# Reading a minibinder's interface with a DUF2218 protein

The binder covers a mostly helical surface of a DUF2218 domain-containing protein from Gammaproteobacteria, where nonpolar side chains lie among polar and charged ones. The 92-residue minibinder meets it with helices 2 and 4. All structures and binding outcomes here are computed rather than measured.

Target sequence: MSSQFQALYQSQATLHSEHVVKYLVTLCRHFARKVPATWDETQGQIEFPVGVTTLTVCEKNQTLTFVCQGDREQNVAAQRAVIDSHIDMFSRRESIALEWQATSLA

Starting binder: SESLEERVERAKRMIREIAKYSFKDLTEEEVIERFRRIYEAVKKVPEEEKEEFLEEIVELARKVKSKSDIAAFLYFSLTSYFDEFLEMRRRQ

A model of the two together, with the target as the first chain:
Amino acid sequence: MSSQFQALYQSQATLHSEHVVKYLVTLCRHFARKVPATWDETQGQIEFPVGVTTLTVCEKNQTLTFVCQGDREQNVAAQRAVIDSHIDMFSRRESIALEWQATSLA
Amino acid sequence: SESLEERVERAKRMIREIAKYSFKDLTEEEVIERFRRIYEAVKKVPEEEKEEFLEEIVELARKVKSKSDIAAFLYFSLTSYFDEFLEMRRRQ
Repeated sequence: MSSQFQALYQSQATLHSEHVVKYLVTLCRHFARKVPATWDETQGQIEFPVGVTTLTVCEKNQTLTFVCQGDREQNVAAQRAVIDSHIDMFSRRESIALEWQATSLA
Repeated sequence: SESLEERVERAKRMIREIAKYSFKDLTEEEVIERFRRIYEAVKKVPEEEKEEFLEEIVELARKVKSKSDIAAFLYFSLTSYFDEFLEMRRRQ
């Protein structure tokens, strides 16, 4: 049962785009070169040193939801900063700024 | 209106401050904020200069040794960002 999160804190953001499947696959493939990551076109999981970020696509709504989890609030904040910078890089044709919900206990 | 040289020097100063991170000097929140400021500086560099700018920042970051898990993760992410930037340019 390796799919369980062990984190105490989390923060979530959802973006809307017709390119959400591309963003999920591109992000997961990119990070998989350096950290454990698994994905398909609807779900992804990236195991960063400081925590776990999951990605979920809803094709019907054209949404991609990120959930960053970690055992400290700052570990969640660091994951958000990394996701923000990398999604911004992919969005040069779109203006994407993620609006993260306040960090909470999972 | 910063020149490329000025942007590079400001980013190097920020990286050196992150590398010196200790609980006495900077909080983890302050380290994360400086990381975000580095990426904001990258966004302002003209596209034709971004590769050189990123290469210098990554080279400096690779030489930094830090005991902080947050700082180590953020330096890892700078190299990841640069690798992805290069890959996107190859696909054009």

Substitutions are always in the binder. Each variant is built on and compared with the running best, initially the starting binder.

## The two ends of the interface

What do E28W and E87Q do?

Result: A large predicted loss. Binder Glu28 and Glu87 form salt bridges with target Arg72 and Arg33, respectively, and both bridges disappear. The tryptophan rests against target Glu73 and Gln74, apparently a poor exchange for charge pairing.

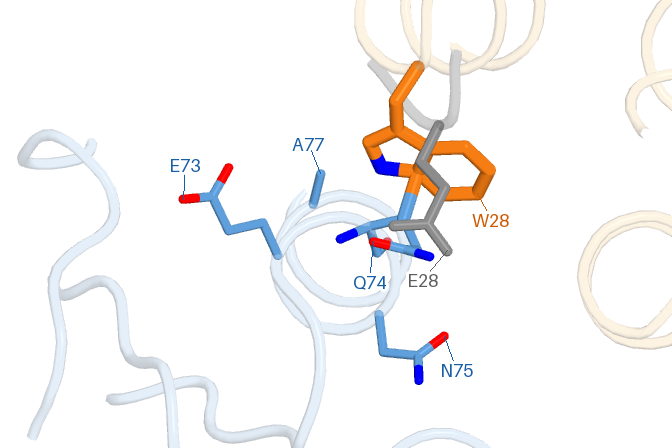
E28W near target Glu73 and Gln74, with the old binder laid onto the new pose, the old side chain gray, the new orange and the target blue. The close-ups each come from a single predicted structure, whose polar contacts are dashed; a bond that most other predictions lack is treated as absent in the text.

How do F23L, K24S and E84F fare?

Result: This variant scores above the start and becomes the running best. Binder Glu84 hydrogen-bonds to target His30 and touches Met89 and Phe90; phenylalanine lies against these and also reaches Thr26, Leu27 and His86. Binder Ser80 gains a hydrogen bond to target His30. Neither loop substitution makes steady contact, so fuller nonpolar packing is a plausible cause, though it is not isolated.

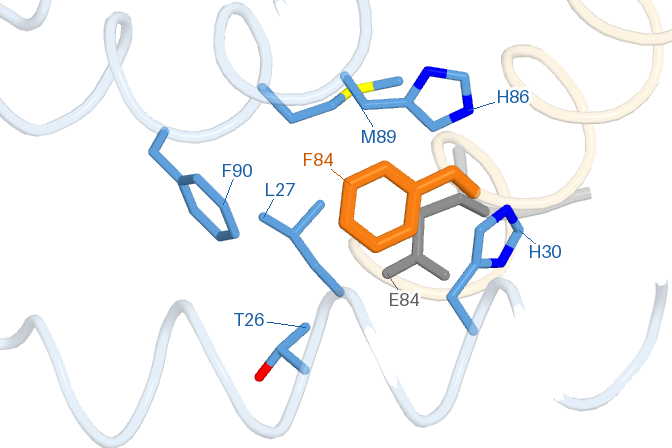
E84F among target Leu27, His30, His86 and Phe90.

## Along binder helix 4

What follows from S77L, S80Y and F85Y?

Result: Binding is far less likely, by the model, which cannot place the binder reliably. Beforehand, binder Ser77 touches target Val82, and Ser80 hydrogen-bonds to target His30 and His86. Larger side chains may crowd these sites.

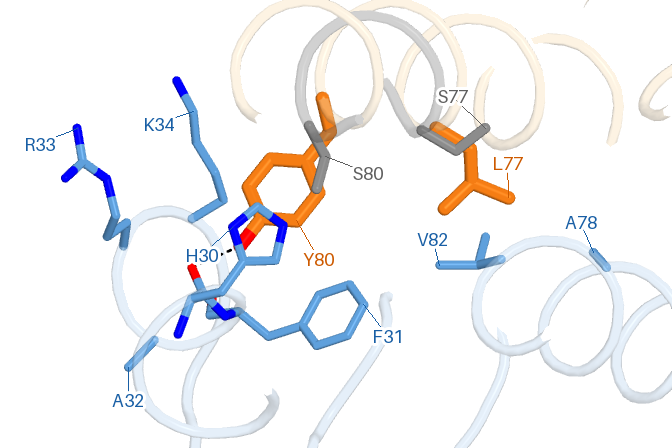
S80Y and S77L near target His30, Lys34 and Val82.

What about R36N, F84H and F85R?

Result: The predicted loss is large, with no dependable binding geometry. The substitutions remove the arginine paired with target Asp84 and make two neighbors of target Met89 polar, possibly weakening both helices' hold.

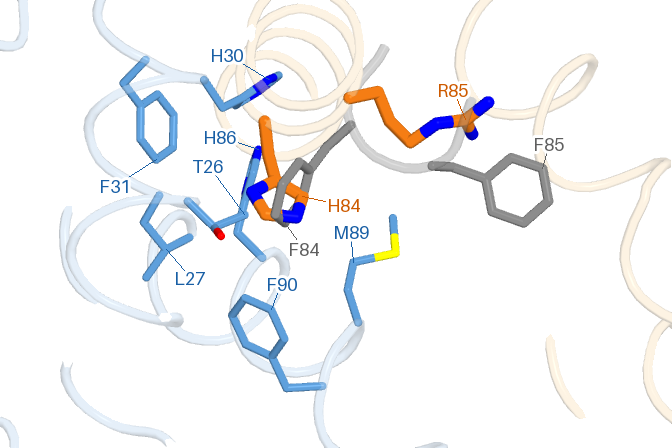
F84H and F85R, laid onto the earlier pose, near target His30 and Met89.

How does the binder respond to Y81K and E87V?

Result: It scores far below the running best, and its placement is uncertain. Binder Tyr81 otherwise lies against target Ser85 and Met89, while Glu87 engages target His30 and Arg33. Losing either could matter.

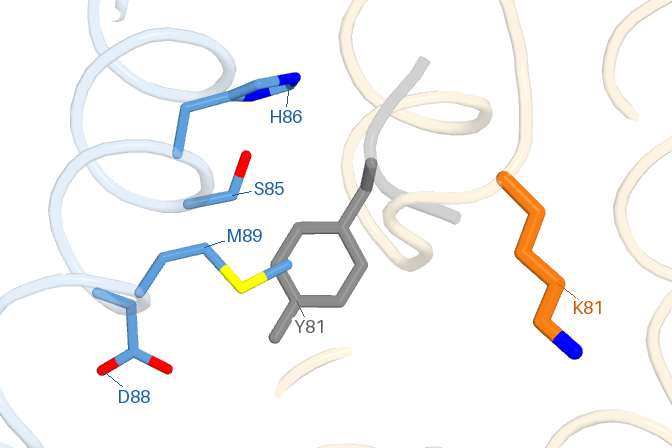
Y81K, laid onto the earlier pose, near target Ser85 and Met89.

What happens with Y81M and F85Q?

Result: A large predicted loss. Both new side chains still touch target Met89, and binder Met81 still meets target Ser85, so the contacts do not readily explain it.

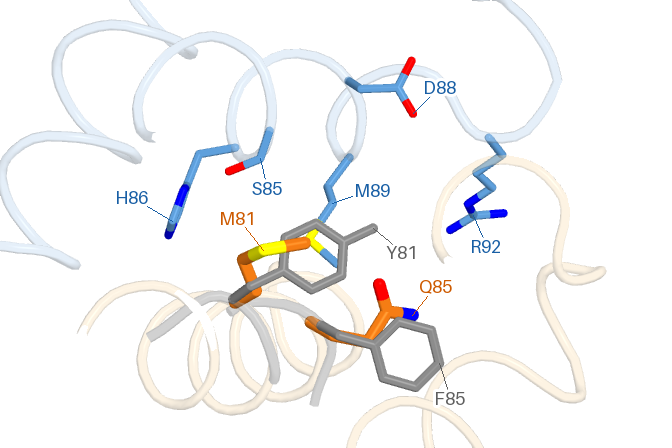
Y81M and F85Q beside target Ser85 and Met89.

Where do F84T and F85Y lead?

Result: The variant is much less likely to bind, by the model. Threonine reaches only target His30 and Met89, tyrosine merely grazes that methionine, and binder Ser80 loses its hydrogen bonding to target His30. Threonine may be too small and polar for this patch.

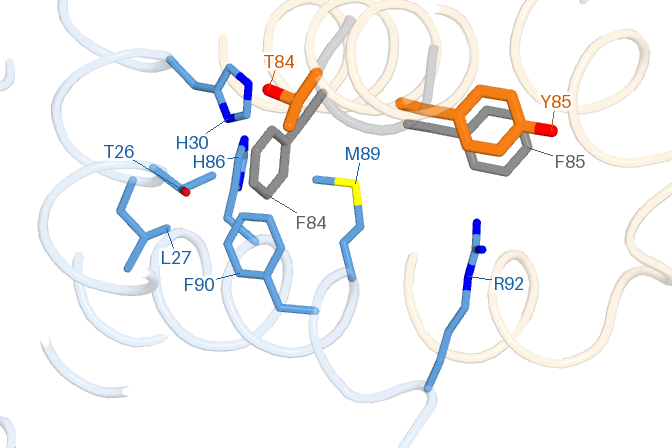
F84T and F85Y near target His30, Met89 and Phe90.

## Across binder helices 2 and 4

What is the effect of K12A and K43H?

Result: A predicted gain, and both substitutions join the running best. Position 12 has no steady target contact. Binder His43 keeps the lysine's contact with target Asp88 and adds a hydrogen bond. Meanwhile, binder Leu23 and the Leu26 backbone engage target Gln74, while Glu28 loses its bridge to target Arg72. The new hydrogen bonds may help, but neither substitution is tested alone.

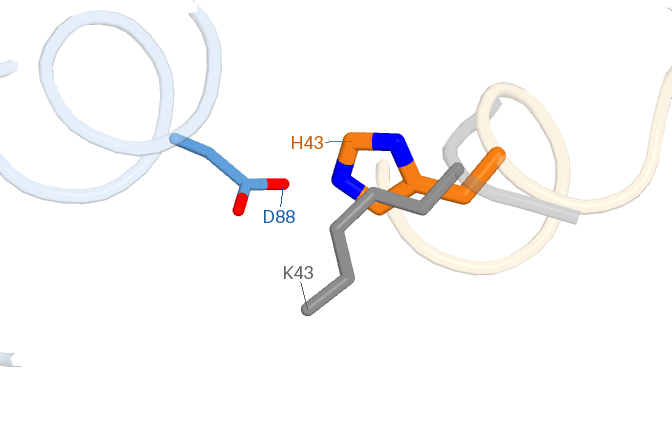
K43H beside target Asp88.

How do F84M and F85Y compare?

Result: The variant scores about level with the running best and is not carried forward. Methionine misses target Thr26 and Leu27 but keeps His30, His86, Met89 and Phe90; tyrosine still touches target Met89. Because F85Y also accompanies F84T, threonine looks like that earlier variant's problem, although the backgrounds differ.

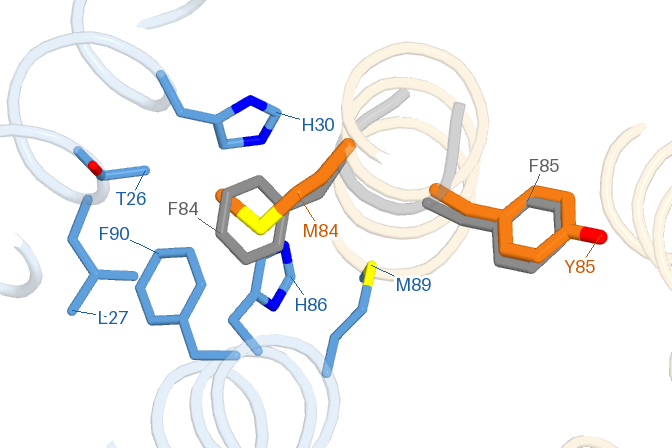
F84M and F85Y near target His86, Met89 and Phe90.

What comes of V31E and F76P?

Result: The model predicts a large loss and finds no trustworthy arrangement. Glutamate replaces a valine that touches target Ala77 and Ala78, possibly burying a charge. Proline removes a ring resting on target Lys34, Val35 and Phe48, and may distort helix 4.

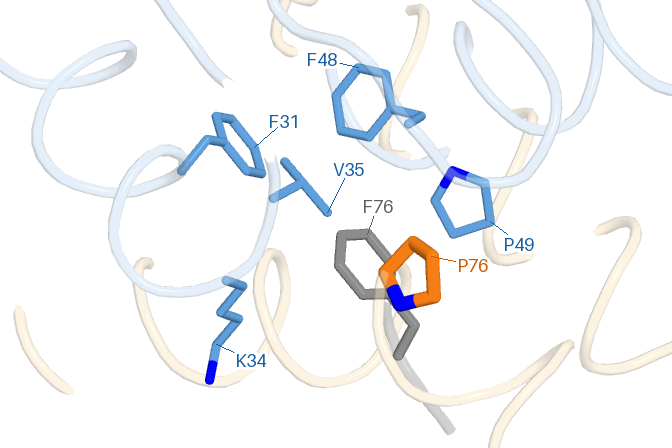
F76P, laid onto the earlier pose, near target Lys34, Val35 and Phe48.

What do F73E, F76Y and E87L bring?

Result: They score far below the running best. Binder Phe73 spans target Pro49, Val50, Ala78 and Val82, whereas glutamate keeps only Val50. The tyrosine retains only target Val35, and position 87 loses a marginal contact with target His30. Charge probably suits this nonpolar patch poorly.

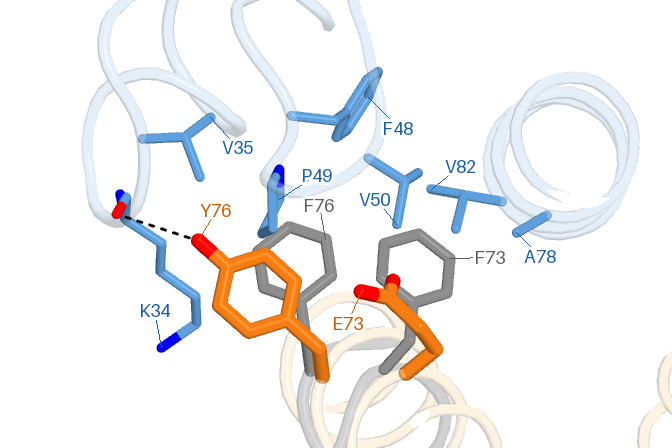
F76Y and F73E near target Val35, Phe48 and Val50.

## The binder loop and the contact helices

How do L26R and Y81N fare?

Result: By the model, binding is much less likely, and the complex is poorly defined. Beforehand, the binder's Leu26 backbone bonds to target Gln74, and Tyr81 covers target Ser85 and Met89. Asparagine may offer too little surface, though the arginine could also contribute.

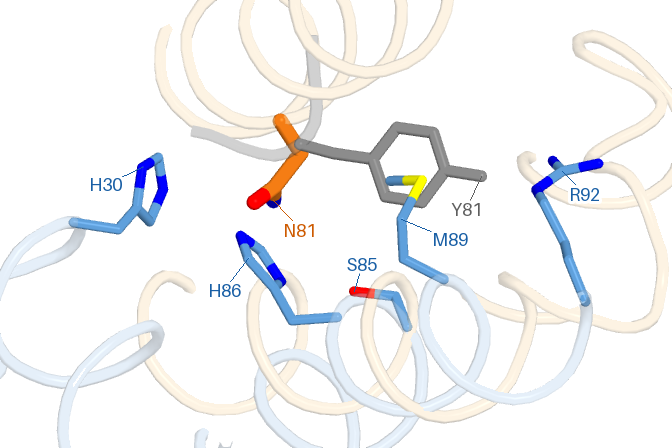
Y81N, laid onto the earlier pose, near target Ser85 and Met89.

What happens with S24A and R91K?

Result: A large predicted loss follows. Position 24 loses only glancing contacts, and position 91 stays positive near target Arg29. The binder shifts, however, and its Leu23 and Leu26 release target Gln74. The serine may help shape this loop.

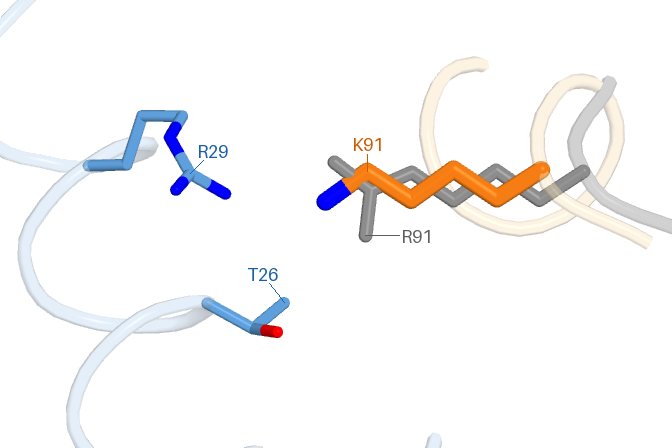
R91K near target Thr26 and Arg29.

What about T27Y, S80Y and F84Y?

Result: This variant scores far below the running best and cannot be placed with confidence. Binder Thr27 only brushes target Gln74, but Ser80 and Phe84 both sit against target His30 and His86, where tyrosines may not fit.

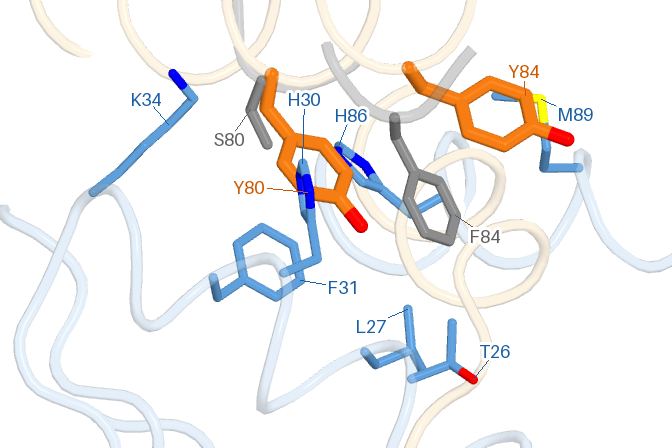
S80Y and F84Y, laid onto the earlier pose, near target His30 and His86.

Where do E28D, F35L and D69P lead?

Result: To a large predicted loss. The shorter Asp28 touches target Gln74 but gives up a salt bridge to Arg80 and a hydrogen bond to Thr103. Leucine only skims target Ala81, and proline removes the bridge to target Arg72. Lost reach and charge pairing may both count.

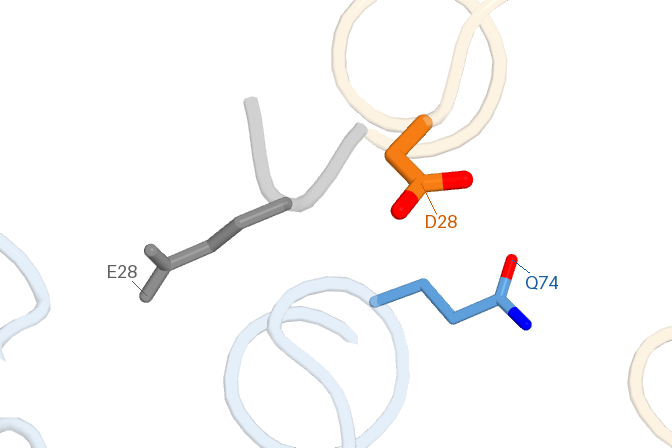
E28D near target Gln74, with the old binder laid onto the new pose.

What do R37K, S77A and F84E do?

Result: They make binding far less likely, by the model. Contacts at binder positions 37 and 77 stay absent and marginal, respectively. Glutamate hydrogen-bonds to target His30 but loses the ring's contacts with Thr26, Leu27 and His86, suggesting that a polar bond cannot replace nonpolar bulk here.

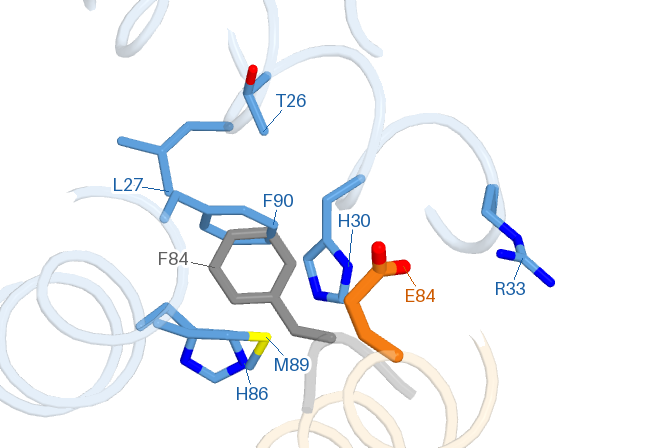
F84E among target Leu27, His30 and Phe90.

How does I32E fare alongside F84E?

Result: The predicted loss is large, leaving no reliable structure to inspect. Acids replace nonpolar side chains touching target Ala77 and the patch around target Phe90, where shedding water would probably be costly.

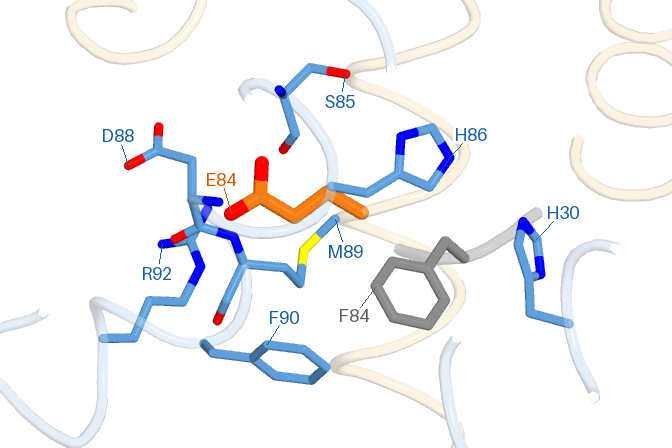
F84E, laid onto the earlier pose, near target His30, Met89 and Phe90.

## The whole interface

The overall best carries F23L, K24S, E84F, K12A and K43H. It scores far above the start, with a confidently predicted interface.

Final binder: SESLEERVERAARMIREIAKYSLSDLTEEEVIERFRRIYEAVHKVPEEEKEEFLEEIVELARKVKSKSDIAAFLYFSLTSYFDFFLEMRRRQ

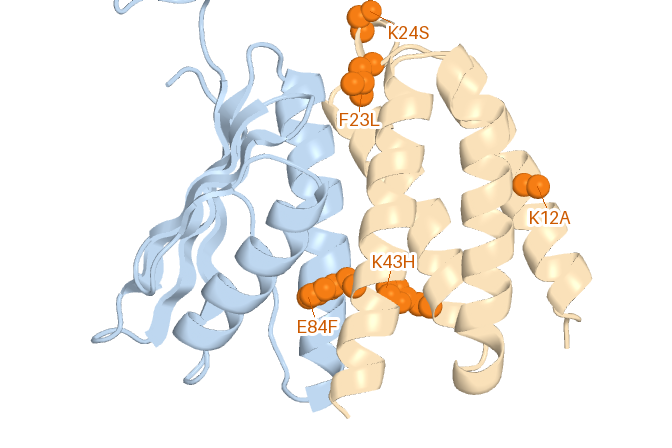
The final complex, with the target pale blue, the binder pale orange and side chains that differ from the start as orange spheres.

Since substitutions come in groups, preferences at single positions are inferences. The predictions favor a nonpolar face on binder helix 4: Phe73 and Phe76 against target Val50 and Phe48, Tyr81 against target Met89, and phenylalanine or methionine at position 84 between target His30 and Phe90. Amid these, they favor a small hydrogen-bonding residue, binder Ser80.

Around that core, they favor keeping binder Val31, Ile32 and Phe35 nonpolar, with His43 bonding to target Asp88, Glu28 and Asp69 pairing with target arginines, and the loop holding target Gln74. They disfavor charge on the nonpolar contacts, bulk at position 80, small or polar residues at 84, loss of the ring at 81, and proline in helix 4.